# Residue replacements in a nanobody against TusB

The target is sulfurtransferase complex subunit TusB from Idiomarina.

Target sequence: MNTLHWVRDNSLSAWLEMHSHLLGQDDAFLVSEQALKTLPDSSPVAQTIYARKSDIESSKATEPSYLVVKSDAEWVELVLSFQQQMTW

Starting nanobody, numbered sequentially rather than by an antibody scheme: ELQLVESGGGLVQAGGSLTVSCAASGFTVSTSNMGWSRQAPGKERELVAAIISSGIPDYADTVKGRFTISRDNAKNTLYLQMNSLKPEDTAMYYCAKVPKTSRDLRAYWGQGTQVTVSG

A model of the two together, with the target as the first chain:
Amino acid sequence: MNTLHWVRDNSLSAWLEMHSHLLGQDDAFLVSEQALKTLPDSSPVAQTIYARKSDIESSKATEPSYLVVKSDAEWVELVLSFQQQMTW
Amino acid sequence: ELQLVESGGGLVQAGGSLTVSCAASGFTVSTSNMGWSRQAPGKERELVAAIISSGIPDYADTVKGRFTISRDNAKNTLYLQMNSLKPEDTAMYYCAKVPKTSRDLRAYWGQGTQVTVSG
């Protein structure tokens, strides 16, 4: 089972402290809002961290080199490519 | 309340064609991000086709050129036209609504419609 974790209101670091036991090998993150704005300079996880281009533009967030950016069309496909989606 | 109801599945011979439908209520199909995924027995669910709110479609490599995603505004319905069907296309086909913004509700899935392609 692979899960896309959509982290919004908390930083990714805070999510990991509270929920890292829920993280599977084949999981990924989609970050927006507070989670996007507070991304560290280097990735805190082995899993891929995604963001929507439109979320980056509207928040004027910094784009760390590990961040995989998706257009609106690509983002729809990303969401649908996972068996499960969790919103945080 | 959002609801997605798939229909039109069935048994079809390899090389044949079939259209599956997804009737939506509680939201407007023509202004939504939507898609089709499928799940074969013993496999994970996989993307088949997506259409963003502006109407731009995209397809998984395994179905490009054979499948067409489309919408009917009058019926508030999403379609998947499947041509040149192969036994590998046998699966439960699920319709989905995907949020437009990070503040929208999560993805919603229908209960699916079975497509069986006999070889």

All structures and binding outcomes here are computational predictions, and none has been measured.

## V98→F and R103→W

V98→F with R103→W loosens the predicted hold on the target relative to the starting design, which remains the parent. In CDR3, V98 sits against target W75, V76, V79 and L80, and R103 forms a salt bridge with target E33. The variant cannot be placed reliably. Phenylalanine may crowd the helix and tryptophan removes a charge, but their effects are not separated.

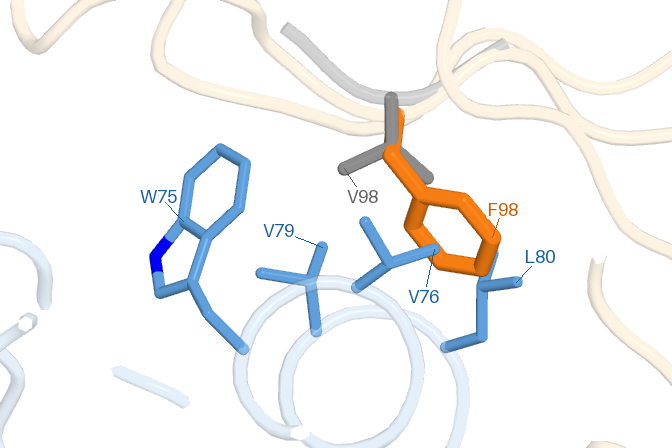
V98→F overlaid on the parent's pose near target W75, V76, V79 and L80, with the old side chain gray, the new orange and target residues blue. Only one of the repeated predictions is pictured each time, with dashes for its possible hydrogen bonds; a bond that most other predictions lack is treated as absent in the text.

## T31→S and A107→V

With T31→S and A107→V in place, the target is predicted to be engaged better, and this design becomes the parent. CDR1 position 31 makes no lasting contact either way, while CDR3 position 107 stays against target Q85, where valine may bury more surface. Framework R45 gains a backbone hydrogen bond to target Q83, as binder S37 and W109 lose hydrogen bonds to target L80 and Q85.

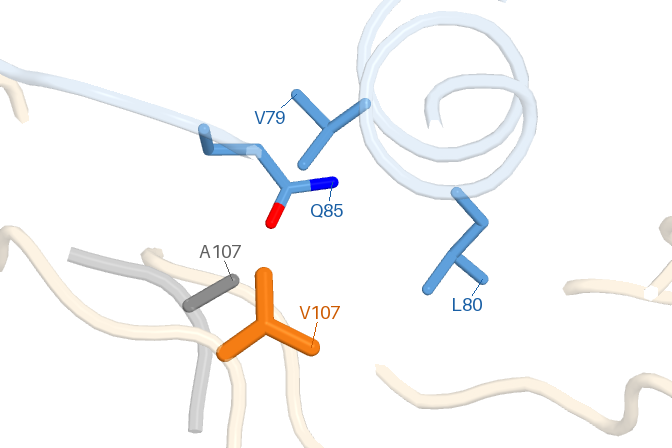
A107→V beside target V79, L80 and Q85.

## G35→R and V107→L

Carrying G35→R and V107→L, the binder is expected to bind far worse than the parent. G35 in CDR1 grazes target L80, and binder V107 rests on target Q85. No dependable complex emerges, possibly because one or both larger side chains lack room.

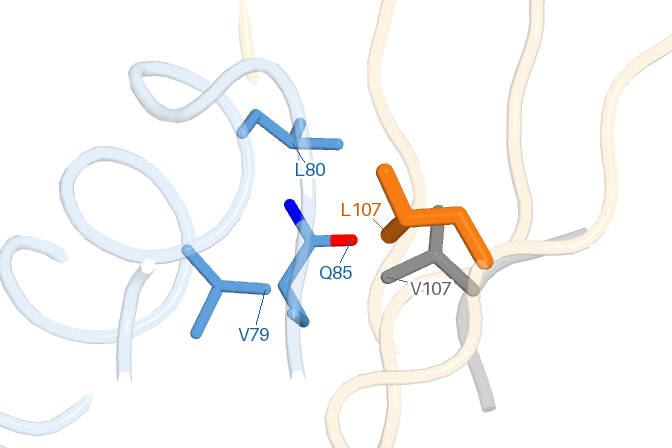
V107→L overlaid on the parent's pose near target V79, L80 and Q85.

## N33→I and S102→R

For N33→I with S102→R, the result is a large loss in computed binding. In the parent, CDR1 N33 lies against target V76 and CDR3 S102 against target W6. The new contacts are uncertain, although an arginine near target R8 could be repelled.

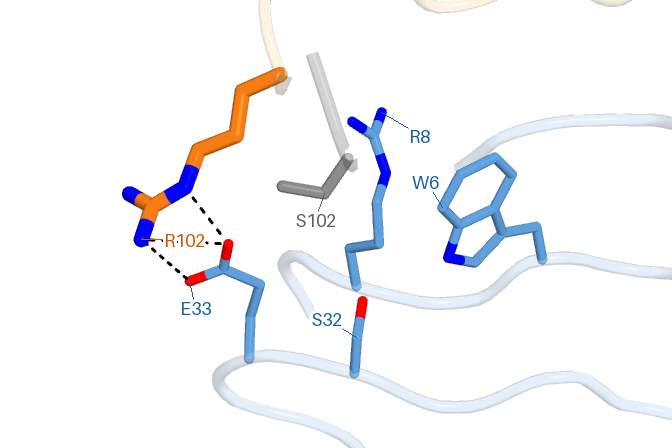
S102→R among target W6, R8, S32 and E33.

## V98→L and S102→I

Once V98→L and S102→I are in the sequence, predicted affinity is far lower. Both enlarge CDR3 side chains that already touch the target, at the W75–L80 stretch and W6 respectively, and the binding geometry becomes uncertain. Each position has now fared poorly with two larger residues, suggesting limited space, though neither is tested alone.

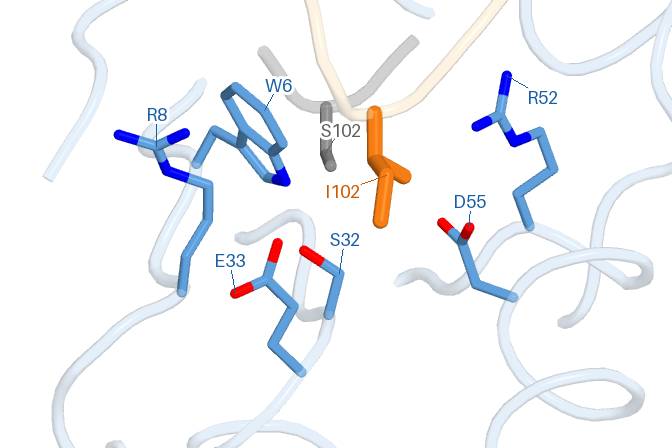
S102→I near target W6, R8, E33 and R52.

## D58→R

Applied to the parent, D58→R favors predicted binding and is carried forward. The CDR2 aspartate places a negative charge beside target E77. Arginine instead forms a salt bridge with E77 and also reaches target A73, so the gain plausibly comes from turning repulsion into attraction.

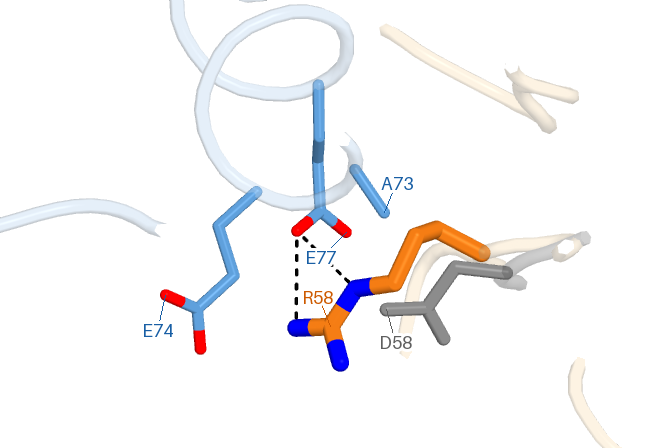
D58→R beside target A73, E74 and E77.

## I52→W and R103→Q

I52→W with R103→Q leaves the modelled hold looser than the parent's. In CDR2, tryptophan covers the same target residues as isoleucine, D72, A73 and V76, so its bulk finds no new partner. Binder Q103 loses the backbone hydrogen bond from R103 to target R8 and only brushes W6 and R8. Either replacement could be responsible.

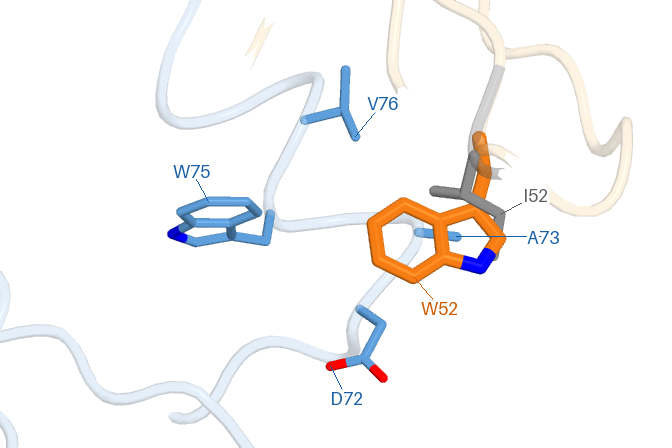
I52→W beside target D72, A73, W75 and V76.

## R103→H

With R103→H in place, the target is predicted to be engaged about as well as by the parent, which is retained. Histidine keeps the hydrogen bond to target R8. That bond uses the binder's backbone, which may explain the tolerance.

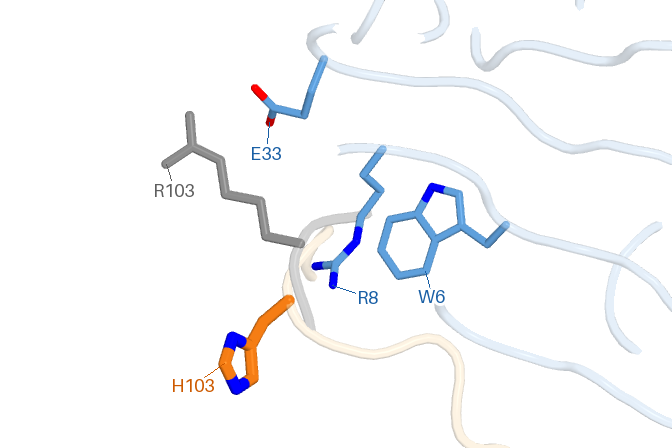
R103→H near target W6, R8 and E33.

## I52→T and K100→Y

Carrying I52→T and K100→Y, the binder is expected to bind better and becomes the parent. The smaller threonine keeps target A73 but gives up D72 and V76, while binder I56 joins it on A73. In CDR3, Y100 only skims target R52, to which K100 made a backbone hydrogen bond. These contacts do not readily explain the gain.

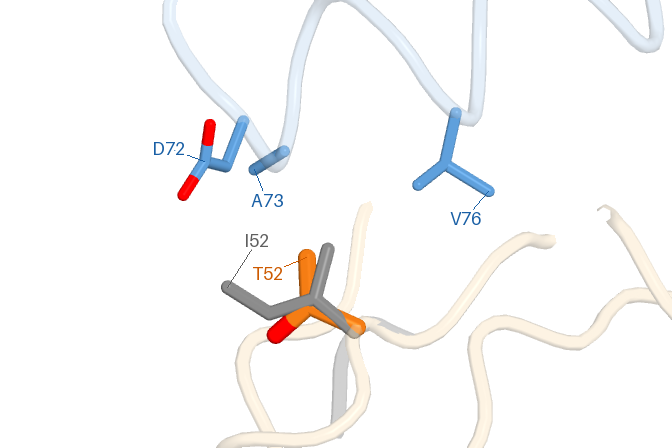
I52→T beside target D72, A73 and V76.

## R58→F and V107→A

Computed binding for R58→F with V107→A shows a large loss, and no trustworthy placement is found. Phenylalanine cannot reproduce the salt bridge to target E77, and alanine offers less surface than valine to target L80 and Q85. Two separate parts of the interface may be weakened together.

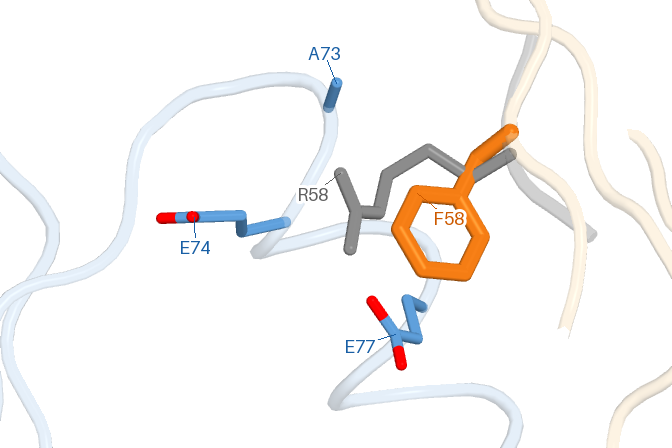
R58→F beside target A73, E74 and E77.

## R58→D and R103→Y

Once R58→D and R103→Y are introduced, predicted affinity is lower. Aspartate gives up target A73 and faces E77 with a like charge instead of a salt bridge. Binder Y103 replaces a positive charge near target R8 with a backbone hydrogen bond to it, and binder L105 gains target L30. Given the earlier single replacement, position 58 is the likelier cause.

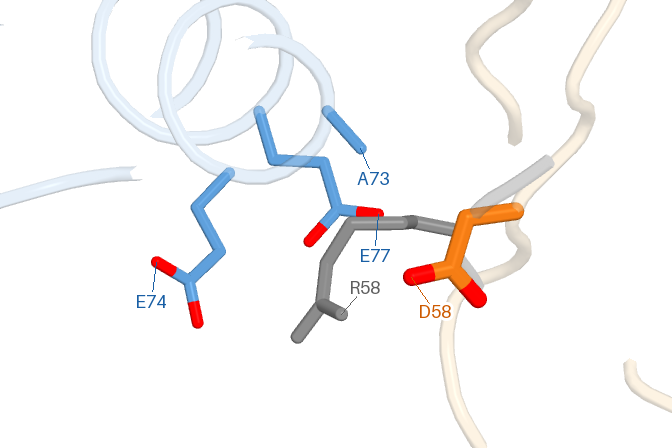
R58→D beside target A73, E74 and E77.

## T101→S

Applied to the parent, T101→S is roughly neutral for predicted binding and is not kept. Both residues make only glancing contact with target W6, so the methyl group at this CDR3 position probably contributes little.

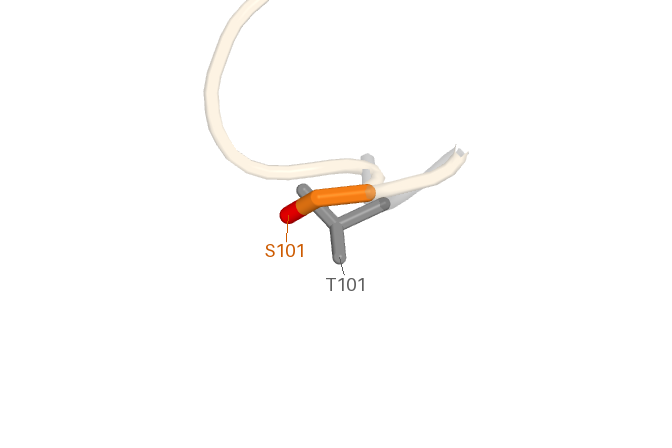
T101→S, with no target residue close enough to draw.

## L105→T and V107→N

L105→T with V107→N leaves the predicted hold far looser. In the parent's CDR3, L105 nestles against target W6 and W75, with a backbone hydrogen bond to T87, while V107 covers target L80 and Q85. The variant has no well-defined binding mode. Polar side chains presumably suit this largely hydrophobic surface poorly.

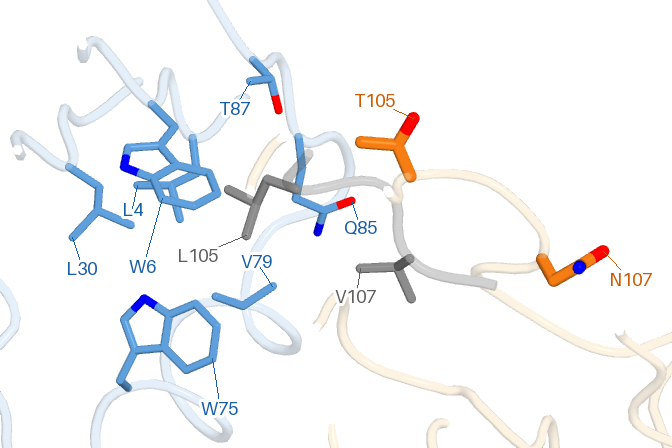
L105→T and V107→N overlaid on the parent's pose near target W6, W75, Q85 and T87.

## P99→N, R103→D and D104→S

With P99→N, R103→D and D104→S in CDR3, modelled engagement is far better, and all three pass into the parent. Position 103 changes from a like charge near target R8 to a salt bridge partner. N99 loses proline's faint contact with target W75, and position 104 stays peripheral. Binder Y100 now settles on target W6 and W75, while binder V98 and W109 lose target V76 and L80 respectively. Charge matching and loop rearrangement may both contribute, but no replacement is isolated.

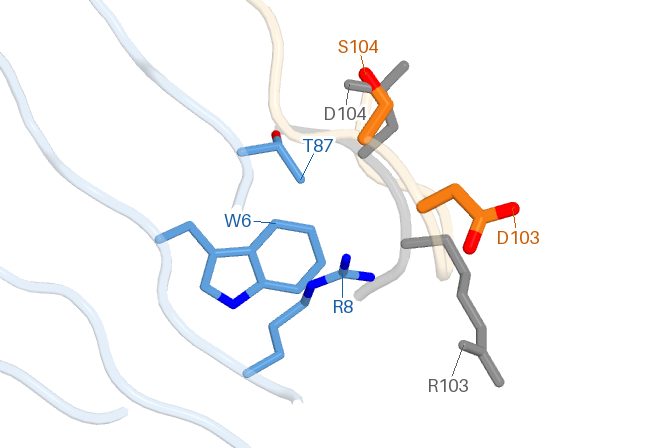
R103→D and D104→S near target W6, R8 and T87.

## T52→L and Y100→E

Carrying T52→L and Y100→E, the binder is expected to bind worse than the parent. Leucine adds contact with target V76. Glutamate keeps target W75 and forms a salt bridge with target R52, but loses W6. A backbone hydrogen bond appears between binder V107 and target Q85 as another disappears between binder R45 and target Q83. The lost aromatic packing may outweigh the additions.

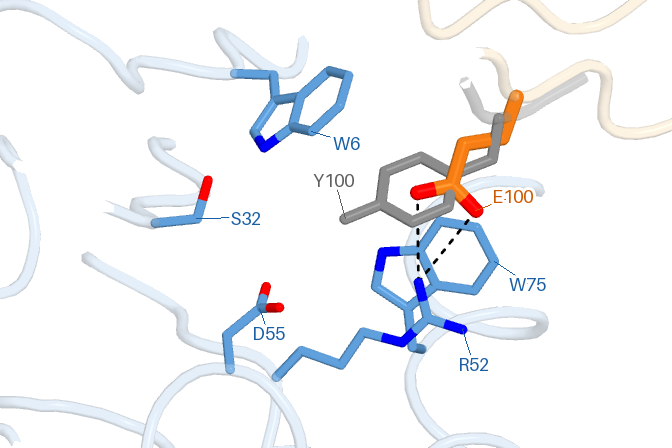
Y100→E near target W6, R52, D55 and W75.

## L105→W

For L105→W, the result is a large loss in predicted binding. Tryptophan retains leucine's contacts with target W6, W75, V79 and T87 and adds L4, L30 and Q85. Binder Y100 and W109 also gain contacts, with target D55 and L80. The added contacts do not explain the loss, though the large ring may fit only with strain.

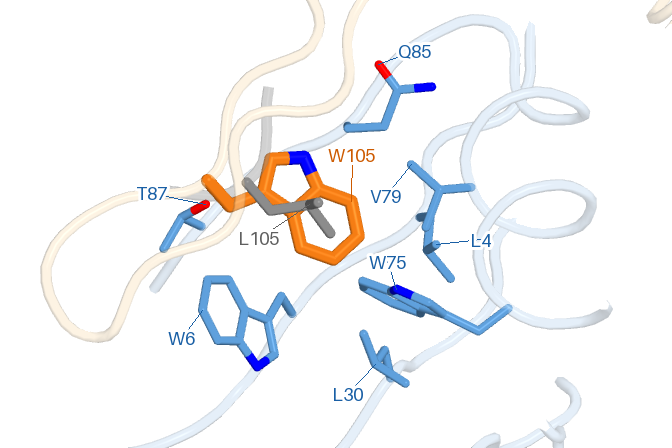
L105→W among target L4, W6, L30, W75, V79 and Q85.

## D103→Y

Once D103→Y is in the sequence, computed affinity is about unchanged, and the parent keeps aspartate. Tyrosine forfeits the salt bridge and only lightly touches target W6, R8 and T87. The bridge thus appears dispensable, and is unlikely to account by itself for the triple replacement's gain.

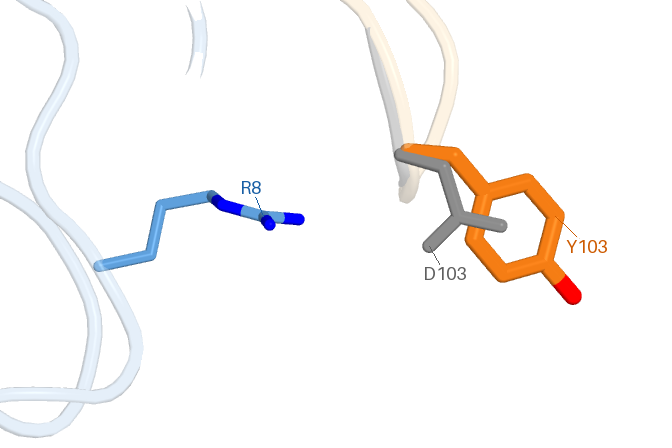
D103→Y beside target R8.

## S104→Y and V107→A

Applied to the parent, S104→Y with V107→A disfavors predicted binding. Tyrosine leans on target T87, which serine hardly reaches. Alanine makes a backbone hydrogen bond to target Q85 but loses valine's packing against L80 and Q85, while binder A96 gains contact with L80. The loss is consistent with a preference for valine, although tyrosine may contribute.

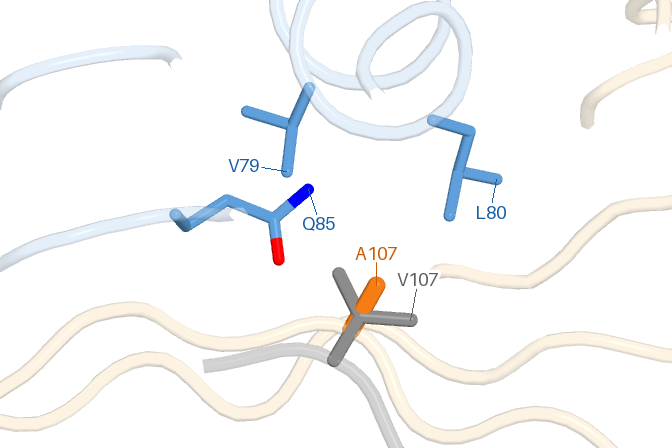
V107→A beside target V79, L80 and Q85.

## Final design and target preferences

The best design carries T31→S, I52→T, D58→R, P99→N, K100→Y, R103→D, D104→S and A107→V. It is predicted to bind far better than the start, with a confidently modelled interface.

Final sequence: ELQLVESGGGLVQAGGSLTVSCAASGFTVSSSNMGWSRQAPGKERELVAAITSSGIPRYADTVKGRFTISRDNAKNTLYLQMNSLKPEDTAMYYCAKVNYTSDSLRVYWGQGTQVTVSG

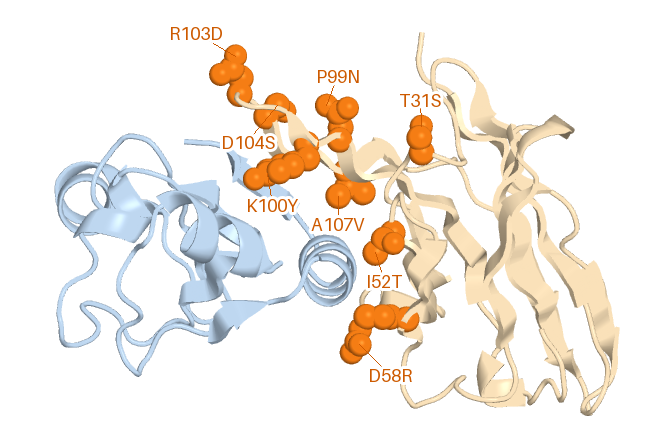
The final complex, with the target pale blue, the binder pale orange and side chains that differ from the start as orange spheres.

The predictions favor moderately sized hydrophobic side chains in CDR3: V98 on target W75, V79 and L80, L105 on target W6, W75 and V79, and V107 on target L80 and Q85. The binder's aromatic Y100 adds cover for target W6 and W75. Of these positions, only 105 is tested alone. Binder N33, L47, A50, T52 and I56 line the target helix, and framework R45 hydrogen-bonds to target Q83.

The clearest predicted charge preference is for arginine at binder position 58, opposite target E77. Binder position 103, beside target R8, is more permissive, accepting aspartate or tyrosine in the final loop.

The predictions disfavor aspartate at binder position 58 and tryptophan at 105. On the weaker evidence of paired replacements, they also disfavor larger residues at 98 and 102, glutamate at 100, polar residues at 105 and 107, and alanine or leucine in place of V107.